The starting design is an antibody Fv that sits with its VL CDR-L3 loop against a short stretch of its target, the ligand binding domain-containing protein of a bacterial AsnC/Lrp transcription regulator family. Every structure and outcome here is a computed prediction, and none has been tested by experiment.

Target: MSAKAFVMVKVEPAATRKVVEQLKKLSGAVVYEVLGPYDIVLDIEADTQKDLTAVLRNSVRTQVGVTVSVTCICF

Starting design: VH: EVQLQQSGAELVKPGASVKLSCKASGYSSDRYSFHWVKQRPGQGLEWIGLIKANYSKTYYNEKFKTRATLTVDKSSSTAYMQLSSLTSEDSAVYYCARAFLGAGSYLRAVWGTGTTVTVSS VL: QIVLTQSPALMAASPGEKVTITCSVSSSIVYAPLHWYQQKSETSPKPWIYGTSNLASGVPIRFSGSGSGTSYSLTISSLEAEDAATYYCQQGFMYPWTFGGGTKLEIK

The two are predicted to dock like this:
Amino acid sequence: MSAKAFVMVKVEPAATRKVVEQLKKLSGAVVYEVLGPYDIVLDIEADTQKDLTAVLRNSVRTQVGVTVSVTCICF
Amino acid sequence: EVQLQQSGAELVKPGASVKLSCKASGYSSDRYSFHWVKQRPGQGLEWIGLIKANYSKTYYNEKFKTRATLTVDKSSSTAYMQLSSLTSEDSAVYYCARAFLGAGSYLRAVWGTGTTVTVSS
Amino acid sequence: QIVLTQSPALMAASPGEKVTITCSVSSSIVYAPLHWYQQKSETSPKPWIYGTSNLASGVPIRFSGSGSGTSYSLTISSLEAEDAATYYCQQGFMYPWTFGGGTKLEIK
Repeated sequence: MSAKAFVMVKVEPAATRKVVEQLKKLSGAVVYEVLGPYDIVLDIEADTQKDLTAVLRNSVRTQVGVTVSVTCICF
Repeated sequence: EVQLQQSGAELVKPGASVKLSCKASGYSSDRYSFHWVKQRPGQGLEWIGLIKANYSKTYYNEKFKTRATLTVDKSSSTAYMQLSSLTSEDSAVYYCARAFLGAGSYLRAVWGTGTTVTVSS
Repeated sequence: QIVLTQSPALMAASPGEKVTITCSVSSSIVYAPLHWYQQKSETSPKPWIYGTSNLASGVPIRFSGSGSGTSYSLTISSLEAEDAATYYCQQGFMYPWTFGGGTKLEIK
């Protein structure tokens, strides 16, 4: 059963381009650069909830320049 | 069950373009992607790219990015790959495959039987 | 891009022998399991092992997969004649998705 989330990400202003480029390399992710209280919205899917959690913990939240991430898990 | 019907064999001249099709029969979710894979005779598999059916978003292997164009017709559940500026190195079998898209995903969906493209003068 | 290197490229073994095929990954795959495909002559590839160790539907239990980080393997505990094929590893963690160069397994 697949897992899906939307993740709102805030980044340091100087790091936005680099973070966007790195996140675009992740399989299963669609990256939107947005205007508003957050800088990036990720539409991310994984084959399992375990895989989704692992990607968020190890490949999204650890990006240099990411200051806030808020995860909205889809049913 | 889902089956992928690929277009028939193509014989083309160097420098020409070819447009291959891949139609999914049966129910098709907009949460999947069509992938294209190249295999030259006696050689391995090479991923060309994908197109997401629900977003028409594409990702390409850099090797093919300037010559390949992936599209999808959502109403007919048909994916297309156009490959331009053909050379003899493009002579290969081209597979389409459908996968549920996700991080850590694999091409576990049904594979098409392939379309043979032969480029000869 | 992530490069997958399979070893050996070609091997032959007798029925009943244990066979191990390896796939080396150029960068550690964080929580991105490695996948295996079987391809027989003139047919499309078939999903064989997914998520490093899970057998696809219909795959005999004599097949197993293991590994982590940069080193993965497919093992056949007792080779059968029908196992003659080319086996490919594949990663789907990062774009571009990549395959190993393949291991052609022949029966002696």

Numbering is sequential along each chain. Binder residues carry VH or VL, and unprefixed residues belong to the target.

In CDR-L3, the backbones of VL G92 and VL F93 hydrogen bond to S27, as does VL W97. VL M94 rests on K25, and VL Y95 spans K25 to G28. In CDR-L1, VL V30 and VL Y31 lean on helix residues N58 and A54. VH Y59 bonds to the backbone of A29, VH F100 touches S2, and VH A103 pairs backbones with E45. Each variant is made from the best design so far, called the parent.

## Aspartate in CDR-L3

What happens when VL F93D puts an acid in place of a ring? The calculation disfavors it. VL F93 pairs backbones with S27, which aspartate could also do, yet the variant cannot be placed reliably. A charge may be unwelcome near the nonpolar L26 and V55.

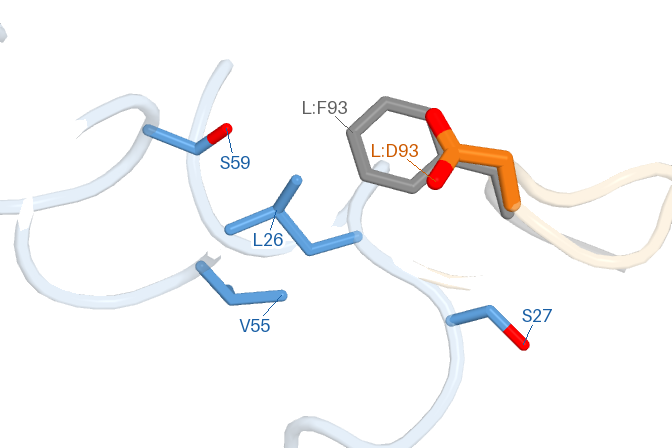
VL F93D is overlaid on the parent's pose near L26, S27 and V55, with the old side chain gray, the new one orange and target residues blue. Each close-up shows one of several predicted models, with close polar atoms joined by dashes; the text goes by what most predictions agree on, which may be fewer bonds.

## Along CDR-L3

How does the aspartate fare within VL G92I/F93D/Y95T? This variant is predicted to bind more weakly. All three original residues engage the S27 loop, and no dependable pose emerges without them. Threonine probably lacks tyrosine's reach, but the aspartate is already unfavorable alone, so the other swaps cannot be judged.

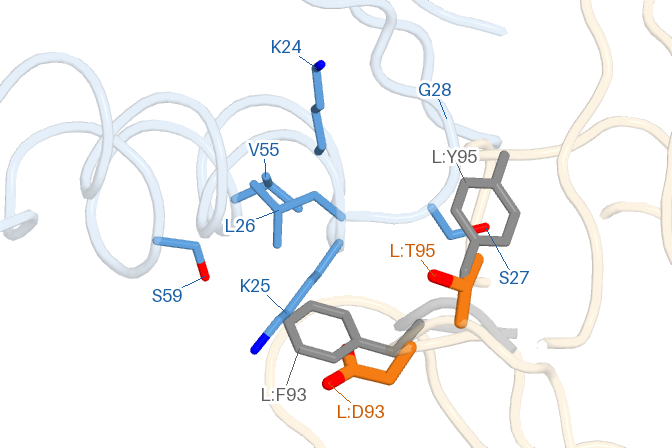
VL F93D/Y95T is shown on the parent's pose beside K24 through G28.

## Smaller side chains

Suppose we trim three side chains, with VH A103G and VL Y31S/F93L? The model sees little difference, and the parent stays. VH G103 gives up the backbone bond to E45, VL S31 leaves A54, and VH F100 loses S2. VL L93 keeps its backbone pairing with S27 and adds further bonding there, which may offset those losses.

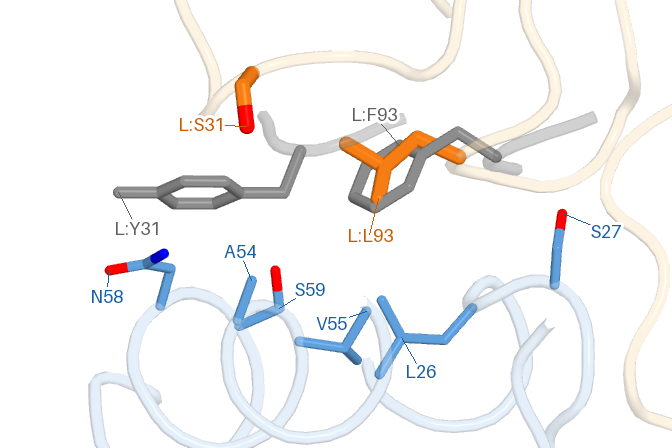
VL Y31S/F93L appears with L26, S27, A54 and N58.

## Both first loops and VL G92

What do you expect from VH R31Y with VL Y31L/G92H? By the model, it is far less likely to bind. In the parent these positions graze E45, rest on A54 and bond to S27, respectively, while the variant has no trustworthy placement. Histidine might crowd the S27 loop, though no swap is isolated.

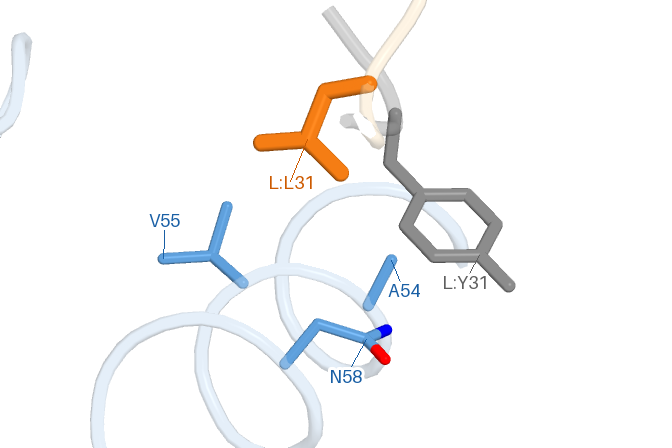
VL Y31L is superimposed on the parent's pose by A54, V55 and N58.

## Arginine in CDR-H3

Does VH G104R change the prediction? Hardly, and it is not kept. The glycine only brushes D47, whereas arginine lies against it. Opposite charges look like a natural match, but no salt bridge appears, and the added contact brings no clear benefit.

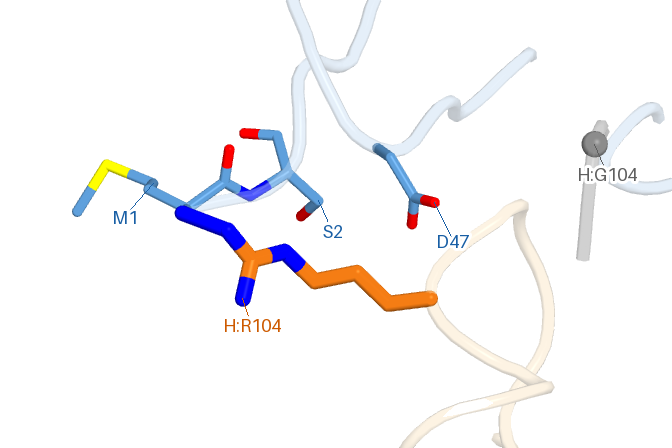
VH G104R is shown near M1, S2 and D47, with the parent laid onto the new pose.

## Small polar residues

Where does VH Y55N/G102S with VL Y31S lead? To weaker predicted binding. VH Y55 has no lasting contact, VH G102 skims S27, G28 and E45 to D47, and VL Y31 rests on A54. The new contacts are uncertain. Since VL Y31S was tolerated in another combination, a tight fit around the glycine is one plausible cause.

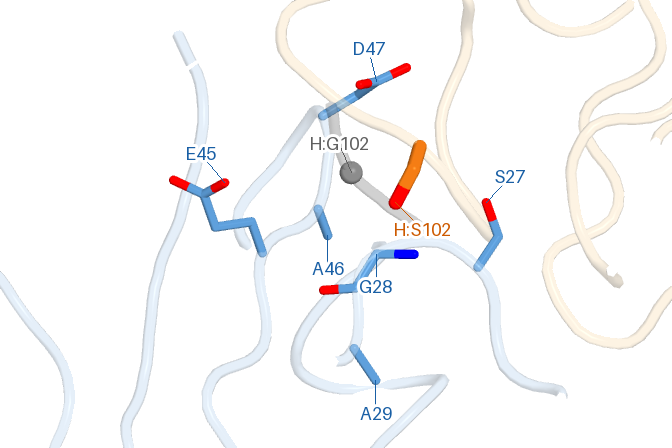
VH G102S is set on the parent's pose among S27, G28, E45 and D47.

## A hydroxyl in CDR-H3

What is one hydroxyl worth, as in VH F100Y? The calculation is about even, so the parent stands. Both rings lie against S2, and the hydroxyl apparently finds no partner on the target.

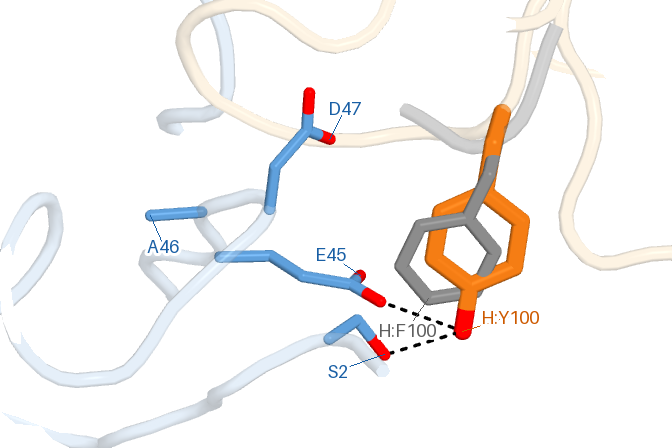
VH F100Y is drawn with S2 and E45 through D47.

## Histidines and a threonine

And VH F100H/S105H together with VL W97T? This set is disfavored by the calculation. The original residues touch S2, brush D47 and bond to S27, and the variant settles into no convincing pose. Shrinking tryptophan to threonine may leave S27 poorly covered, although the histidines could contribute.

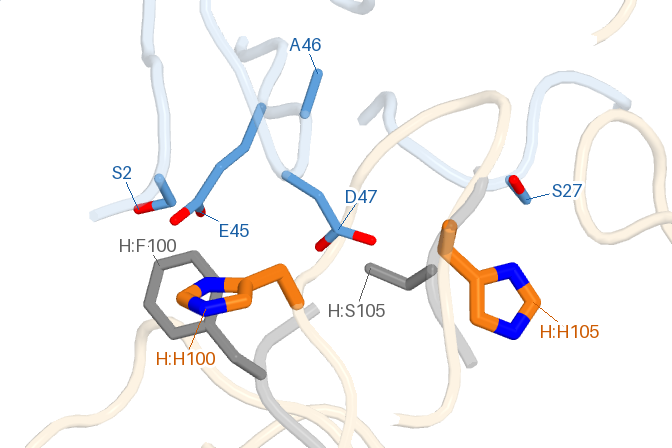
VH F100H/S105H appears near S2, E45 and D47.

## Methionine at VL 95

Can a flexible chain stand in for a ring, as in VL Y95M? The model makes this variant less likely to bind. The tyrosine pairs backbones with K25, covers L26 and S27, and bonds to the backbone of G28. With methionine the pose becomes uncertain, suggesting that the ring, its hydroxyl or both help seat the loop.

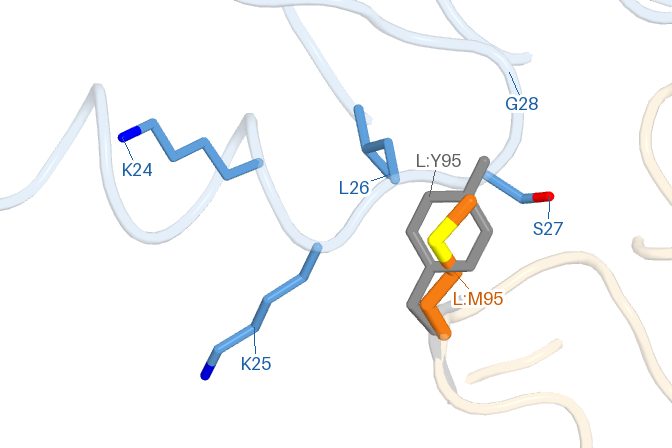
VL Y95M is overlaid on the parent's pose along K24 to G28.

## Three VL aromatics

What if we move a hydroxyl and add a charge, with VL Y31R/F93Y/Y95F? Binding is predicted to weaken. The parent's contacts with A54 and the S27 loop give way to an unreliable placement. VL F95 lacks the hydroxyl that could bond to G28, a possible reason, but either other swap may matter too.

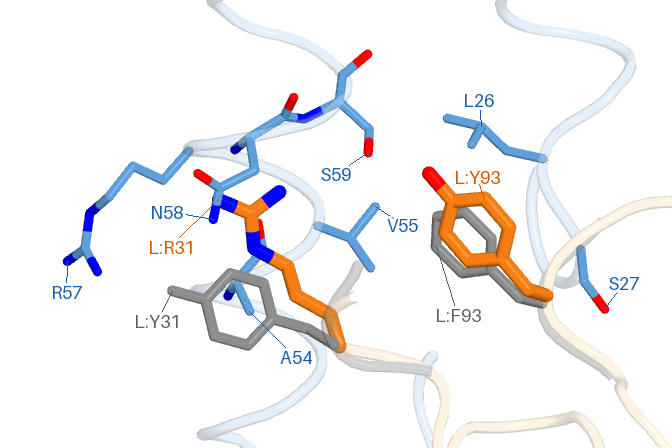
VL Y31R/F93Y is placed on the parent's pose near L26, S27, A54 and N58.

## An acid in CDR-H2

How about VH Y55D/A103G with VL F93L? It comes out roughly level with the parent and is set aside. Neither residue at VH 55 holds the target. VH G103 again loses the E45 bond while VL L93 adds backbone bonding to S27, perhaps the same trade as before.

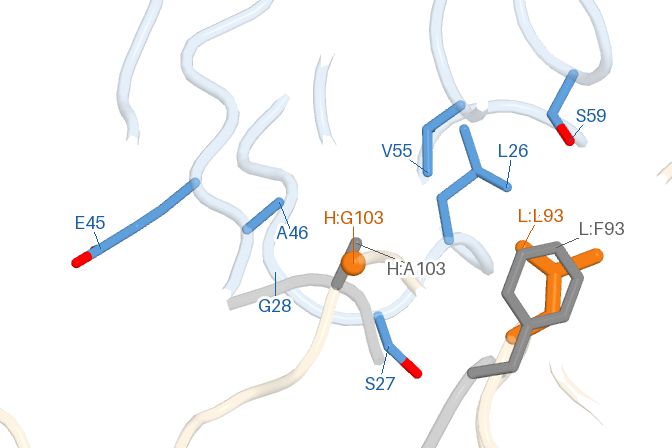
VH A103G and VL F93L are shown with L26, S27, E45 and A46.

## Larger side chains

What follows from VH Y55R/G102L with VL Y95W? The calculation disfavors the combination. VH Y55 has no stable contact to lose, but VH G102 lies close to the target and VL Y95 fits along K25 to G28. Extra bulk at either site may interfere, though the new pose is too uncertain to tell.

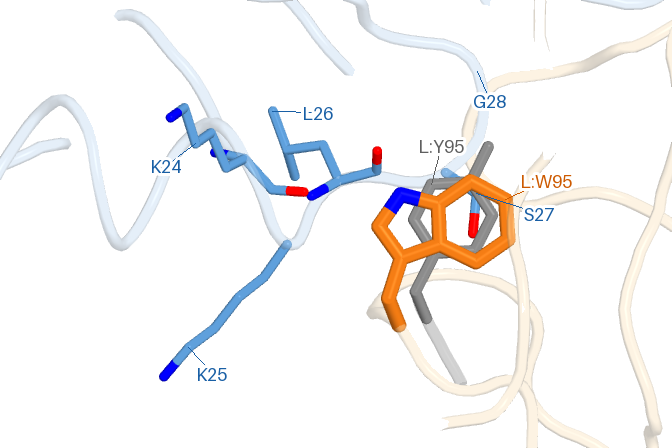
VL Y95W is drawn beside K24 through G28.

## Both third loops

Now take VH A103G with VL G92A/W97F: which way does it go? It is predicted to bind more tightly and becomes the parent. VL A92 retains the backbone bond to S27, and VL F97 presses against S27 where tryptophan made a hydrogen bond. VH G103 releases E45 and only grazes S27.

Elsewhere, VL Y95 gains a bond to the S27 backbone, VH Y55 meets target V30, and VL Y31 leaves A54. VH R31 comes near the like charge of K4. The binder seems to have reseated. VH A103G appeared earlier in neutral variants, which hints at a role for the VL swaps without isolating either.

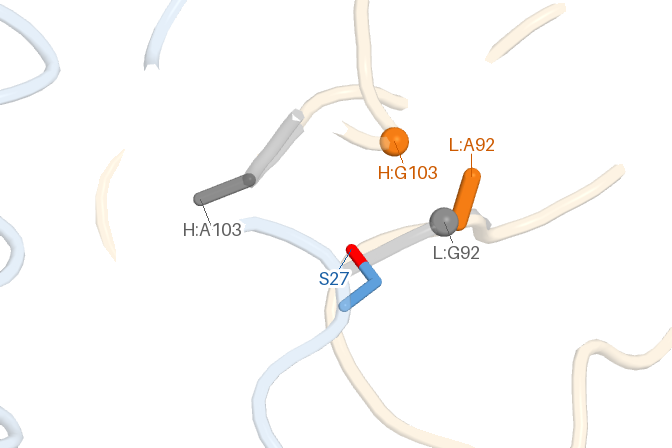
VH A103G and VL G92A appear with S27, the earlier binder laid onto the new pose.

## Around the rim

On this parent, what does VH R31G/Y59M with VL V30N do? It lowers the modelled likelihood of binding, and is dropped. VH G31 escapes K4 but forfeits a salt bridge to E45. VH M59 loses a light touch on the target, and VL N30 merely brushes N58, where valine rested on A54 and N58.

VL Y31 regains A54, but VH Y55 loses target V30 and D43, and VL Y95 loses its bond to S27. The cost is probably shared among these losses.

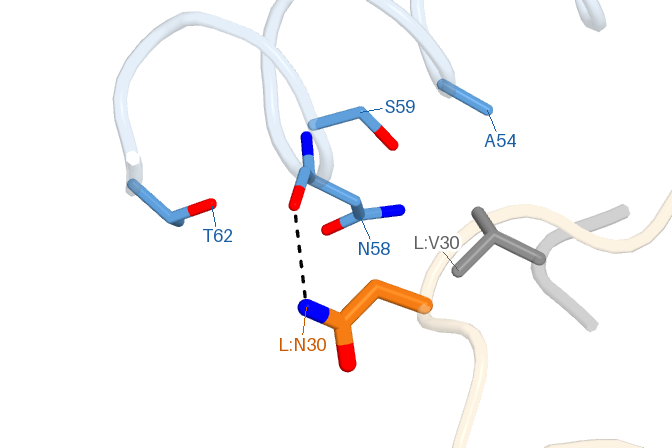
VL V30N is shown by A54, N58, S59 and T62.

## An arginine and two tyrosines

What would you predict for VH R31W/Y55M with VL Y95Q? The calculation strongly disfavors it. The parent uses these residues for the E45 salt bridge, contacts with target V30 and D43, and its hold on K25 to S27. No credible pose remains, plausibly because several supports change at once.

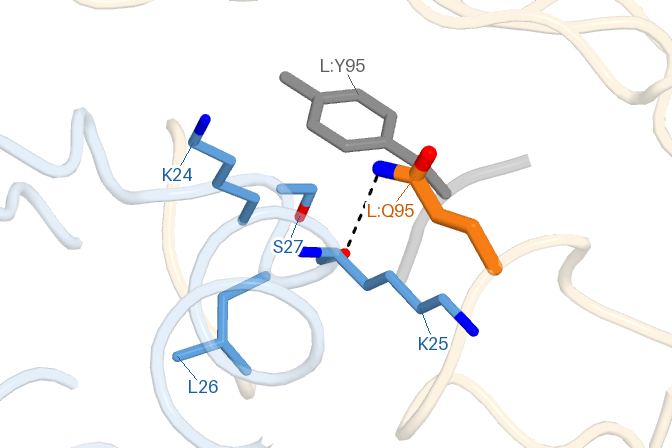
VL Y95Q appears alongside K24 through S27.

## Tyrosine in CDR-L1

Does VL P33Y matter, at a position with no lasting target contact? It is predicted to bind far more tightly, and it is carried forward. The tyrosine reaches V55 on the target helix. VL Y31 trades contact with D51 for a hydrogen bond to K50, and VL A32 settles on D51. VH R31 is no longer close to K4, while VH K57 loses target V30.

Here a single swap earns the credit. Covering a nonpolar valine with a ring is a likely reason, and removing proline may also let the loop adjust.

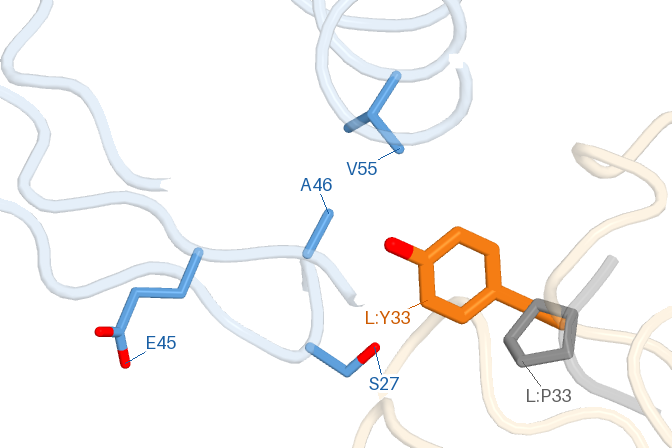
VL P33Y is drawn with V55, S27, E45 and A46.

## Leucines in VL

What comes of VH S28T with VL Y31L/F93L? The calculation favors it, and all three swaps are kept. VH 28 stays out of steady contact, VL L31 gives up the K50 bond, and VL L93 touches L26 and bonds to S27 just as phenylalanine did. VL V30 also loses N58, and VL Y95 loses L26. These contacts do not explain the gain.

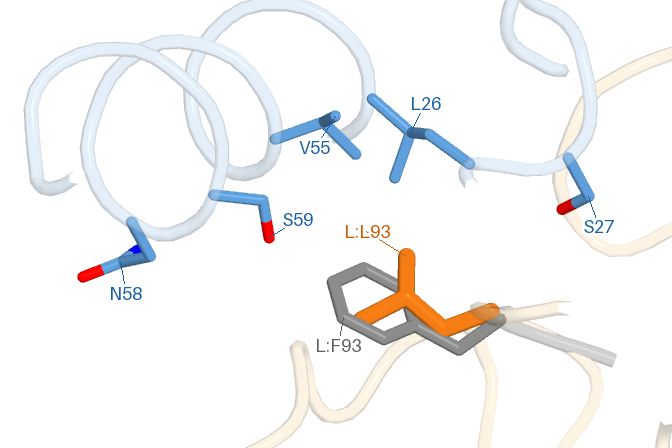
VL F93L is shown among L26, S27, V55 and S59.

## What the target asks of a binder

That variant is the best overall, and it is predicted to bind far more tightly than the start. It carries VH S28T/A103G and VL Y31L/P33Y/G92A/F93L/W97F.

Final design: VH: EVQLQQSGAELVKPGASVKLSCKASGYTSDRYSFHWVKQRPGQGLEWIGLIKANYSKTYYNEKFKTRATLTVDKSSSTAYMQLSSLTSEDSAVYYCARAFLGGGSYLRAVWGTGTTVTVSS VL: QIVLTQSPALMAASPGEKVTITCSVSSSIVLAYLHWYQQKSETSPKPWIYGTSNLASGVPIRFSGSGSGTSYSLTISSLEAEDAATYYCQQALMYPFTFGGGTKLEIK

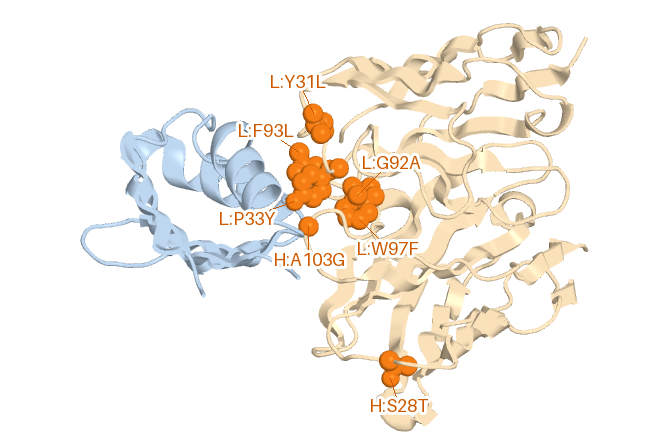
The whole final complex shows the target in pale blue and the binder in pale orange, with side chains changed from the start as orange spheres.

The predictions favor a CDR-L3 that holds K25 to S27 through backbone hydrogen bonds, surrounded by largely nonpolar side chains: a small alanine at VL 92, leucine or phenylalanine at VL 93, methionine at VL 94, tyrosine at VL 95 and an aromatic ring at VL 97. They also favor covering the helix from D51 to V55 with VL V30, VL A32 and especially VL Y33, the clearest single gain. VH R31 supplies a positive charge for E45.

The calculation argues against aspartate at VL 93 and against replacing VL Y95, since every variant that does so is disfavored, though only methionine was tried alone. More tentatively, because the evidence comes from combined swaps, it favors avoiding bulk at VL 92 and keeping both VH G102 and VH R31.